# Mutating a nanobody against an archaeal sulfur carrier

The target is the molybdopterin synthase sulfur carrier subunit from Archaea.

Target sequence: MRVTVRFFAVYRDIAGGKEQQIEFDAHASVETLLEALFRRSPRLRQEIVDDDGNLREYVGVLANGRHVRDLKGLPTPLADGDVVSLFPPVAGGTP

Starting nanobody, numbered sequentially rather than by an antibody scheme: QVQLVESGGGSVQAGGSLRLSCAASGYTDSIQVIGWFRQAPGKEREGVAALDIRDGSTYYADSVKGRFTVSLDNAKNTVYLQMNSLKPEDTALYYCAALDLPLWLWGQLEFYDYWGQGTQVTVSA

Structure prediction before any mutation:
Amino acid sequence: MRVTVRFFAVYRDIAGGKEQQIEFDAHASVETLLEALFRRSPRLRQEIVDDDGNLREYVGVLANGRHVRDLKGLPTPLADGDVVSLFPPVAGGTP
Amino acid sequence: QVQLVESGGGSVQAGGSLRLSCAASGYTDSIQVIGWFRQAPGKEREGVAALDIRDGSTYYADSVKGRFTVSLDNAKNTVYLQMNSLKPEDTALYYCAALDLPLWLWGQLEFYDYWGQGTQVTVSA
């Protein structure tokens, strides 16, 4: 199965591009996707999760246009052809 | 790849109307929203209106709600901004831009990758 990841703003510089495609042999979740991304781009880990592995406050993680906090969080399952969009906190507080 | 060209700007007296066009080419499957922005002299660029090109949903800034209408002509790949009851405060350089994120993020200027060059709207008292 294949999932497309799209990066926005400063995450593009860190990841080295606007998007990546990541292949999974079996089960895929937002968590397993992020771990795969962190292996490719270790700096993303510090931007997206805290030391306990929880999503940092206000970081954007959308699965097919819906924030994962409105789904199952990090365990949210992913399917073939899904799109995950990653962006830093919006409006007022961050970069 | 994606190219956006605005047109339809000009000068009009207060109370008048103008229709702006945003002609788009080179759309990718990722583009979801076309947004209209404006920048008046000495002010920051601000969101005016946006349209989700997939389902036709729209959103408007409070300052223009009820006066401006955004619409899409799929056959021409063109998004329109109909501006009615124009006020001197609407004087600005108007831009269209393309976003590959959902409509609820339409106001986040830094997330738009593709911008037109802008078209001037001048509203005199």
């Amino acid at each position: 199965m294949r999932v497309t990841v799209r990066f926005f703003a400063v995450y593009r510089d860190i990841a080295g591009g606007k998007e990546q495609q990541i292949e999974f042999d079996a089960h895929a979740s937002v968590e397993t996707l992020l771990e795969a991304l962190f292996r490719r781009s270790p700096r993303l880990r510090q931007e997206i999760v805290d030391d306990d592995g929880n999503l940092r406050e206000y970081v954007g993680v959308l699965a097919n246009g819906r924030h994962v906090r409105d789904l199952k969080g990090l365990p949210t399952p992913l399917a073939d052809g899904d799109v995950v969009s990653l962006f830093p906190p919006v409006a007022g507080g961050t970069p | 790849q994606v190219q956006l060209v605005e047109s339809g700007g000009g000068s009009v007296q207060a109370g008048g109307s103008l229709r702006l066009s945003c002609a788009a080419s080179g759309y990718t499957d990722s583009i979801q929203v076309i947004g209209w922005f404006r920048q008046a002299p000495g002010k920051e660029r601000e969101g005016v209106a946006a349209l989700d090109i997939r389902d036709g949903s729209t959103y408007y800034a409070d300052s223009v709600k009820g006066r401006f209408t955004v619409s899409l002509d799929n056959a021409k790949n063109t998004v329109y901004l109909q501006m009615n009851s124009l006020k001197p405060e609407d004087t600005a350089l108007y831009y269209c831009a393309a976003l590959d994120l959902p409509l609820w993020l339409w106001g986040q200027l830094e997330f738009y990758d593709y911008w037109g060059q802008g078209t001037q709207v001048t509203v005199s008292a």

Every structure and binding outcome here is a computer prediction, not a measurement.

## 1. Asp100→Glu and Gln108→Trp

Q: In the nanobody's CDR3 loop, Asp100 rests against the target's Phe8, and Gln108 against its Val90. Do Asp100→Glu and Gln108→Trp damage binding?

A: They don't; predicted binding is stable, and the starting design remains the current lead. Both contacts survive, and the longer Glu100 adds a salt bridge to the target's Lys18, with no evident payoff.

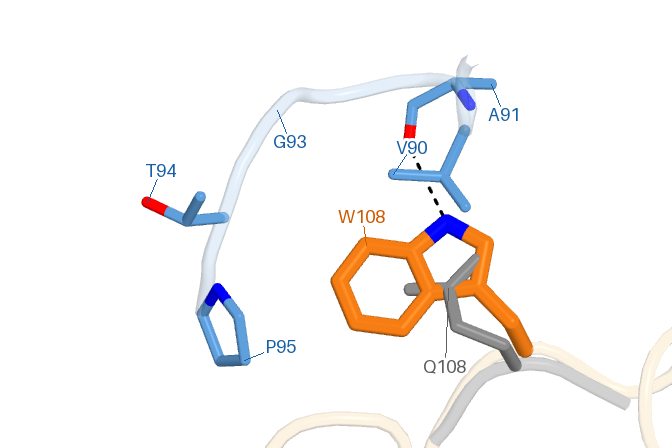
Gln108→Trp near the target's Val90 and Ala91, with the old side chain gray, the new one orange and target residues blue. Throughout, dashed lines are the polar contacts of just the one model drawn; some don't hold up in repeat predictions, and the text doesn't count them.

## 2. Ser30→Asp

Q: Ser30, in CDR1, grazes the target's Arg6. Does Ser30→Asp improve, impair or maintain binding?

A: It likely maintains it, so the current lead stays. Asp30 forms a salt bridge with Arg6, but shedding water from two charges may cost as much as pairing them earns.

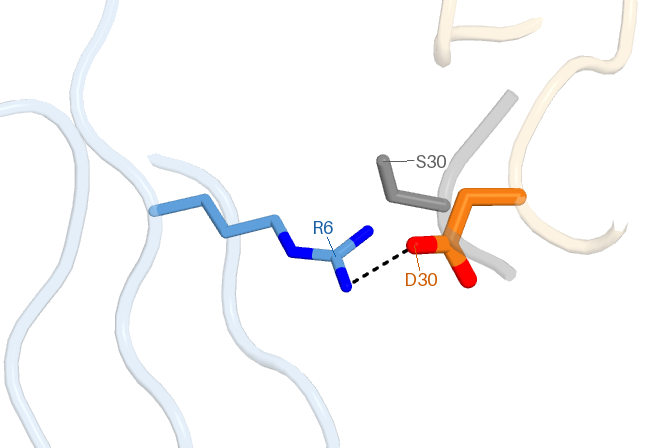
Ser30→Asp beside the target's Arg6.

## 3. Leu101→Thr and Gln108→Phe

Q: Leu101 packs against the target's Phe8 and Phe87, and Gln108 against its Val90. Are Leu101→Thr and Gln108→Phe bad news?

A: Yes, predicted binding falls, and no reliable pose emerges. Small, polar threonine probably covers the two rings poorly, though Phe108 may share the blame.

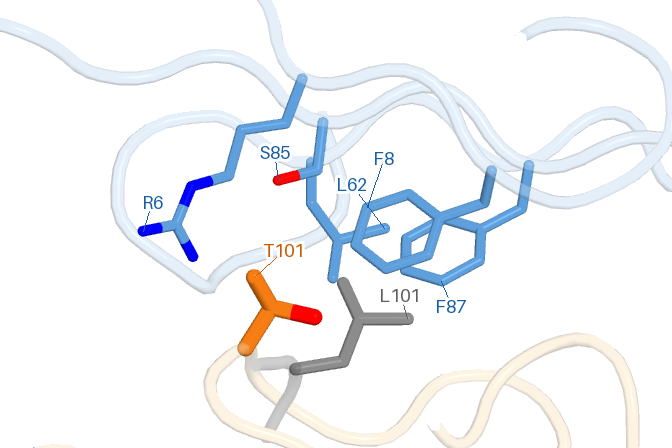
Leu101→Thr near the target's Phe8 and Phe87.

## 4. Trp104→Tyr

Q: Trp104 leans on the target's Phe87. Is Trp104→Tyr enhancing, neutral or detrimental?

A: Detrimental, in the prediction, and the docking becomes uncertain. In this version of CDR3, the smaller ring may not replace tryptophan's broad contact.

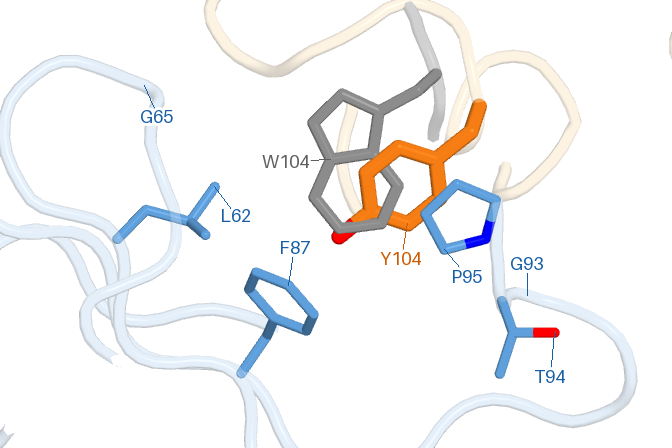
Trp104→Tyr near the target's Leu62, Phe87 and Gly93.

## 5. Ser30→Asp, Gln108→Asn and Phe111→Leu

Q: Ser30 skims the target's Arg6, Gln108 touches its Val90, and Phe111 spans its Phe8, Ala9, Phe87, Pro88 and Val90. Do Ser30→Asp, Gln108→Asn and Phe111→Leu hurt binding?

A: They don't; predicted binding improves, and this mutant becomes the current lead. Asp30 makes no lasting contact, Asn108 stays on Val90, and Leu111 keeps only Phe87 and Val90. The binder's Asp100 now pairs with Arg6, and its Glu110 reaches Val90. Smaller side chains may let the loop settle differently, but this mutant cannot apportion the credit.

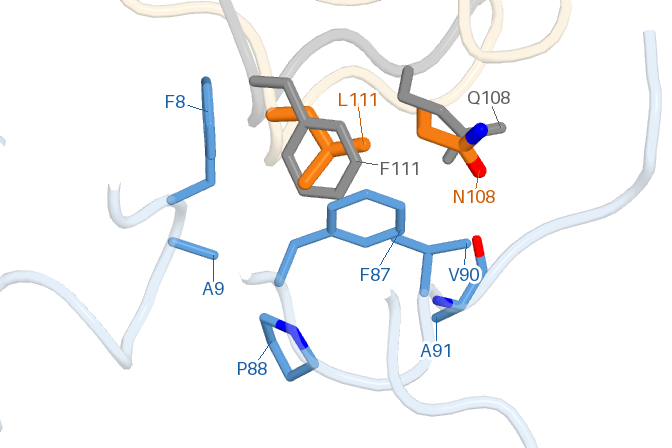
Phe111→Leu and Gln108→Asn around the target's Phe87 and Val90.

## 6. Trp104→Tyr and Leu109→Ile

Q: Trp104 now lies against the target's Leu62, while Leu109 has no regular contact. Do Trp104→Tyr and Leu109→Ile improve, impair or maintain binding?

A: They likely improve it, and both join the current lead. Ile109 stays off the target. Tyr104 and the binder's Leu105 meet the target's Gly93, and Asn108 hydrogen-bonds to the backbone of its Ala91. Tyrosine failed here earlier, so its value seems to depend on the surrounding mutations, possibly including Ile109.

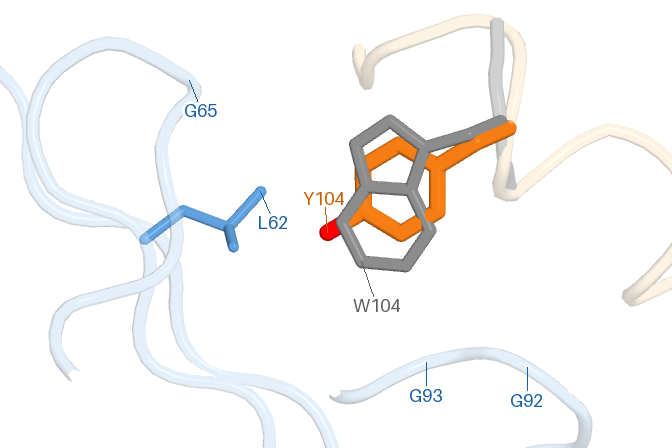
Trp104→Tyr near the target's Leu62 and Gly93.

## 7. Pro102→Val

Q: Pro102 nestles against the target's Leu62 and Gly65. Is Pro102→Val bad news?

A: Yes, predicted binding drops sharply, with no dependable pose. Valine is also small and hydrophobic, so the missing ingredient is probably proline's backbone-constraining ring.

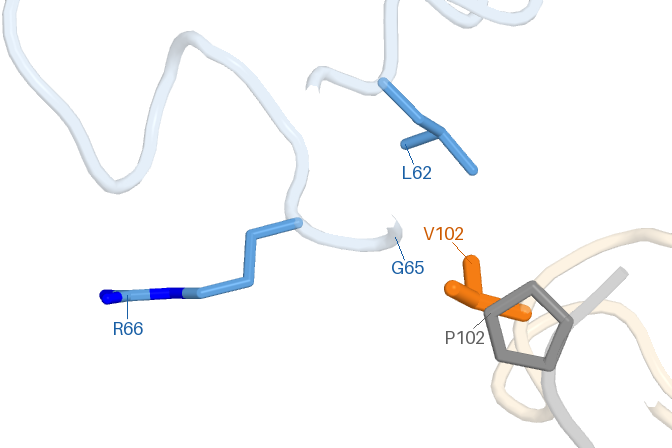
Pro102→Val beside the target's Leu62 and Gly65.

## 8. Tyr104→Lys and Glu110→Leu

Q: Tyr104 covers the target's Gly93, and Glu110 touches its Val90. Are Tyr104→Lys and Glu110→Leu enhancing, neutral or detrimental?

A: Strongly detrimental, as modelled, leaving the placement unclear. Lysine lacks a flat face to lay over glycine, and leucine removes a charge; either could be responsible.

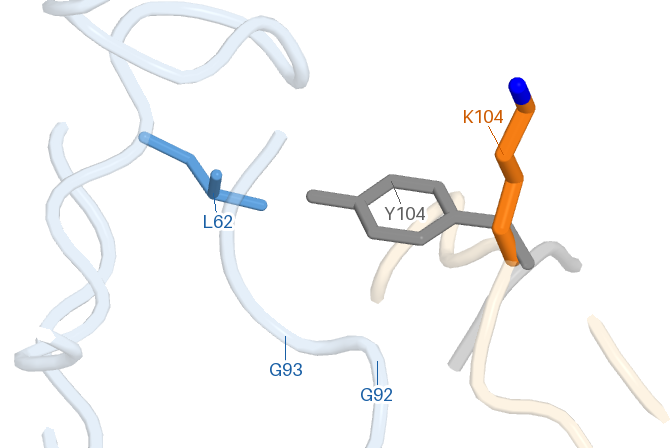
Tyr104→Lys, overlaid on the earlier design's pose, near the target's Gly92 and Gly93.

## 9. Leu105→Gly and Tyr114→Arg

Q: Leu105 contacts the target's Phe87 and Gly93, and Tyr114 hydrogen-bonds to its Lys18. Do Leu105→Gly and Tyr114→Arg damage binding?

A: They do; predicted binding suffers badly, and no convincing complex forms. Glycine removes a hydrophobic side chain and loosens the loop, while arginine may repel Lys18.

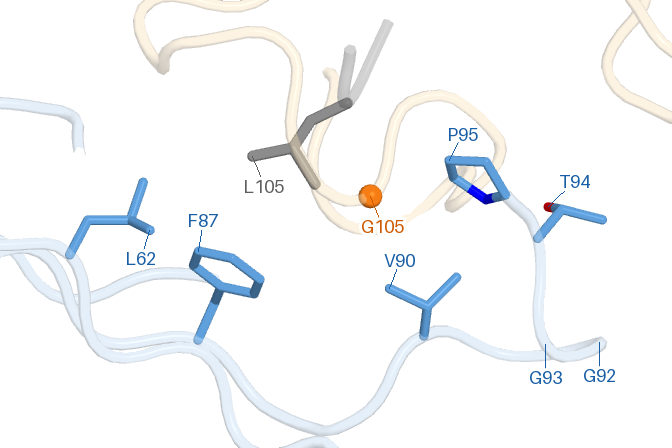
Leu105→Gly near the target's Phe87 and Gly93.

## 10. Asp30→Tyr, Asp100→Leu and Tyr104→Ser

Q: Asp30 brushes the target's Arg6, Asp100 forms a salt bridge with it, and Tyr104 sits on the target's Gly93. Do Asp30→Tyr, Asp100→Leu and Tyr104→Ser improve, impair or maintain binding?

A: They likely impair it severely, and the pose is unresolved. Two acids near Arg6 and an aromatic ring disappear together, so the cause could be charge, packing or both.

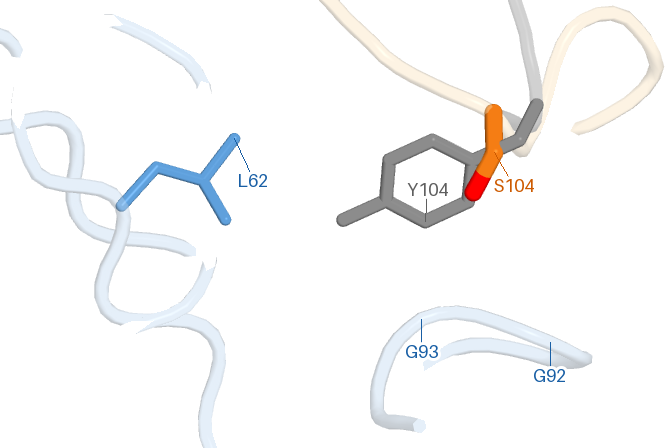
Tyr104→Ser, superimposed on the earlier design's pose, near the target's Gly92 and Gly93.

## 11. Asp100→Asn, Leu101→Pro and Pro102→Tyr

Q: Asp100 pairs with the target's Arg6, Leu101 meets its Phe8 and Phe87, and Pro102 its Leu62 and Gly65. Are Asp100→Asn, Leu101→Pro and Pro102→Tyr bad news?

A: Yes, predicted binding is far weaker, with no trustworthy pose. Moving the proline probably reshapes the loop, just as it loses a charge and a leucine.

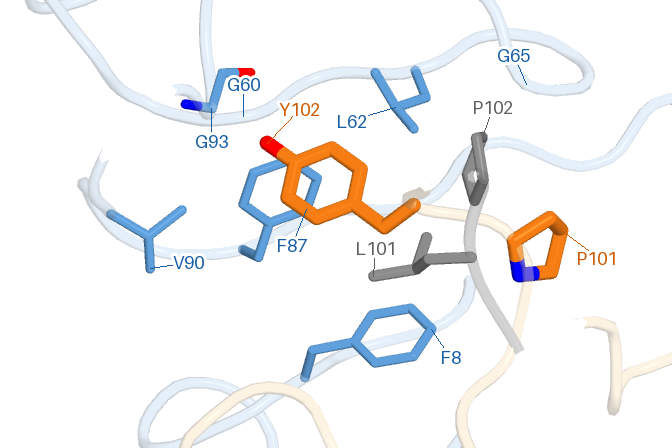
Leu101→Pro and Pro102→Tyr, placed on the earlier design's pose, near the target's Phe8, Leu62 and Phe87.

## 12. Tyr114→Met

Q: Tyr114 shares a hydrogen bond with the target's Lys18. Is Tyr114→Met enhancing, neutral or detrimental?

A: Enhancing, by prediction, and Met114 enters the current lead. It makes no steady contact itself, but the binder's Asp113 gains a salt bridge to Lys18 and packs against the target's Arg12. Removing tyrosine may free Lys18 for a charged partner.

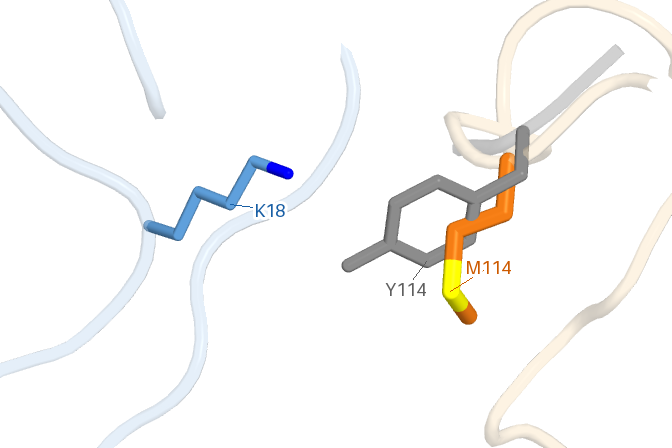
Tyr114→Met beside the target's Lys18.

## 13. Tyr59→Gln and Asp100→Glu

Q: Tyr59, in CDR2, has no consistent target contact, while Asp100 pairs with the target's Arg6. Do Tyr59→Gln and Asp100→Glu harm binding?

A: They don't; predicted binding improves, and both carry forward in the current lead. Gln59 remains off the interface. Glu100 trades the salt bridge for packing on the target's Phe8, and the binder's Glu110 reaches the target's Ala9. Glutamate's extra length may help, though its effect isn't isolated.

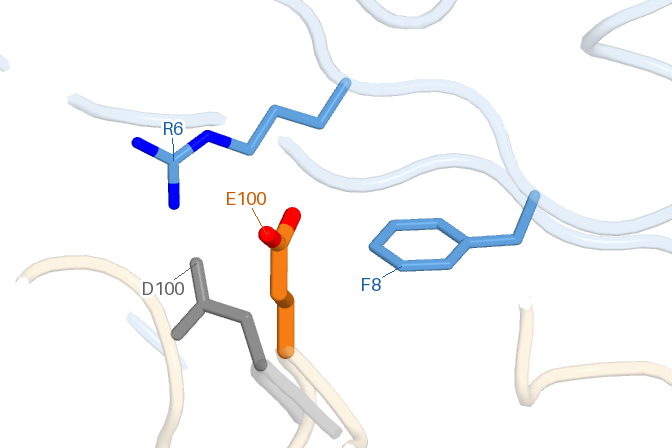
Asp100→Glu near the target's Arg6 and Phe8.

## 14. Leu105→Phe

Q: Leu105 touches the target's Phe87 and Gly93. Does Leu105→Phe improve, impair or maintain binding?

A: It likely impairs it. Phe105 keeps Phe87 and reaches the target's Leu62 and Pro95, but leaves Gly93. The binder's Tyr104 also loses Gly93, and its Glu110 loses the target's Ala9, suggesting that the bulkier ring disturbs the fit.

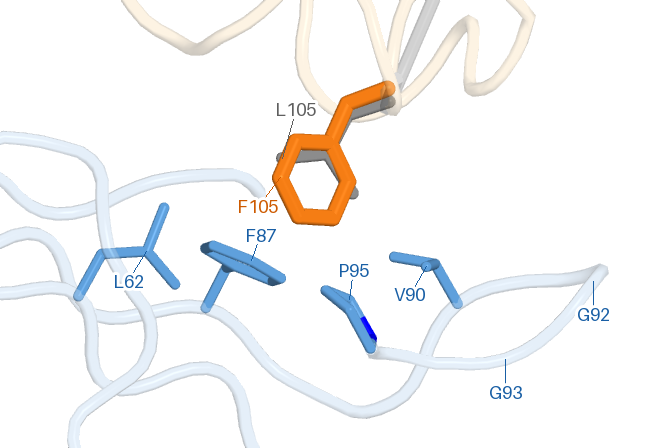
Leu105→Phe among the target's Leu62, Phe87, Gly93 and Pro95.

## 15. Leu111→Phe

Q: Leu111 sits against the target's Phe87 and Val90. Is restoring the original residue, Leu111→Phe, bad news?

A: Yes, predicted binding falls steeply. Phe111 adds contacts with the target's Ala9 and Pro88, but the binder's Tyr104, Asn108 and Glu110 lose their holds on Gly93, Ala91 and Val90, respectively. Leucine apparently lets its neighbors reach this target loop.

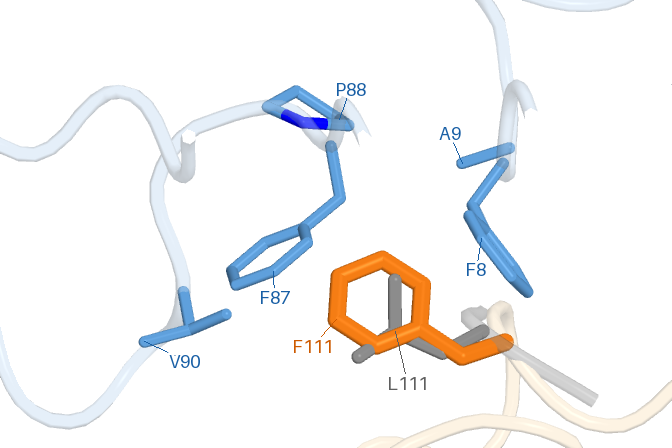
Leu111→Phe among the target's Ala9, Phe87, Pro88 and Val90.

## 16. Asp30→Ser and Leu111→Phe

Q: Asp30 now has a salt bridge to the target's Arg6, and Leu111 contacts its Phe87 and Val90. Are Asp30→Ser and Leu111→Phe enhancing, neutral or detrimental?

A: Strongly detrimental, in the model. Ser30 hardly reaches Arg6, and Phe111 brings the same contact changes as before. Phe111 alone causes a large drop, so this says little about Asp30.

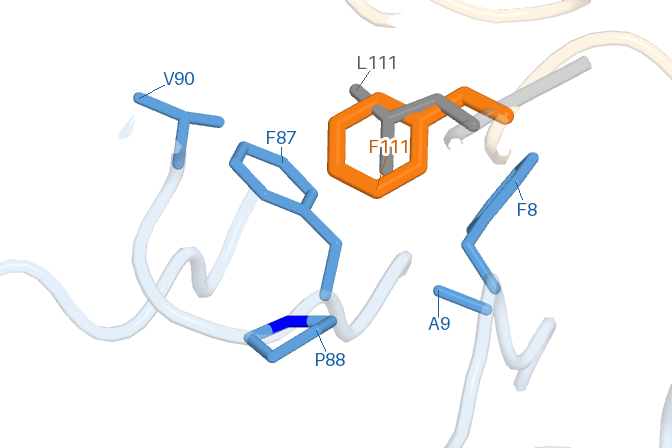
Leu111→Phe near the target's Phe8, Phe87 and Val90.

## What this target wants

The best design is mutant 13, with a confidently modelled interface and far better predicted binding than the start. It carries Ser30→Asp, Tyr59→Gln, Asp100→Glu, Trp104→Tyr, Gln108→Asn, Leu109→Ile, Phe111→Leu and Tyr114→Met.

Final sequence: QVQLVESGGGSVQAGGSLRLSCAASGYTDDIQVIGWFRQAPGKEREGVAALDIRDGSTQYADSVKGRFTVSLDNAKNTVYLQMNSLKPEDTALYYCAALELPLYLWGNIELYDMWGQGTQVTVSA

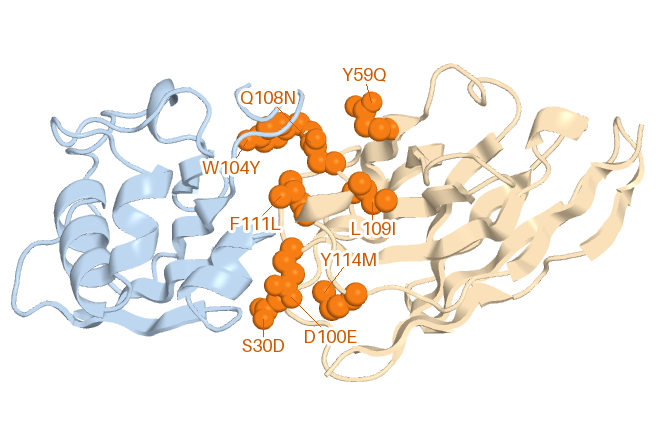
The final complex, with the target pale blue, the binder pale orange and side chains that differ from the start as orange spheres.

The predictions favor a hydrophobic CDR3 over the target's strand residues Phe8, Leu62 and Phe87. Binder leucines at 101, 105 and 111 all meet Phe87, and a rigid proline at 102 fits against Leu62 and Gly65.

Along the target's Val90–Gly93 loop, they favor side chains that both pack and hydrogen-bond to backbone: the binder's Tyr104 at Gly93, and its Asn108 at Val90 and Ala91. Acids complete the interface, with the binder's Asp30 facing Arg6, Asp113 pairing with Arg12 and Lys18, Glu100 packing on Phe8, and Glu110 on Ala9 and Val90. At binder position 114, methionine is preferred to tyrosine.

The predictions argue against phenylalanine at binder positions 105 and 111, against replacing Pro102 and, less certainly, against shrinking Leu101 or Leu105 or removing the ring at 104. An extra contact is a poor bargain when it costs neighboring residues theirs.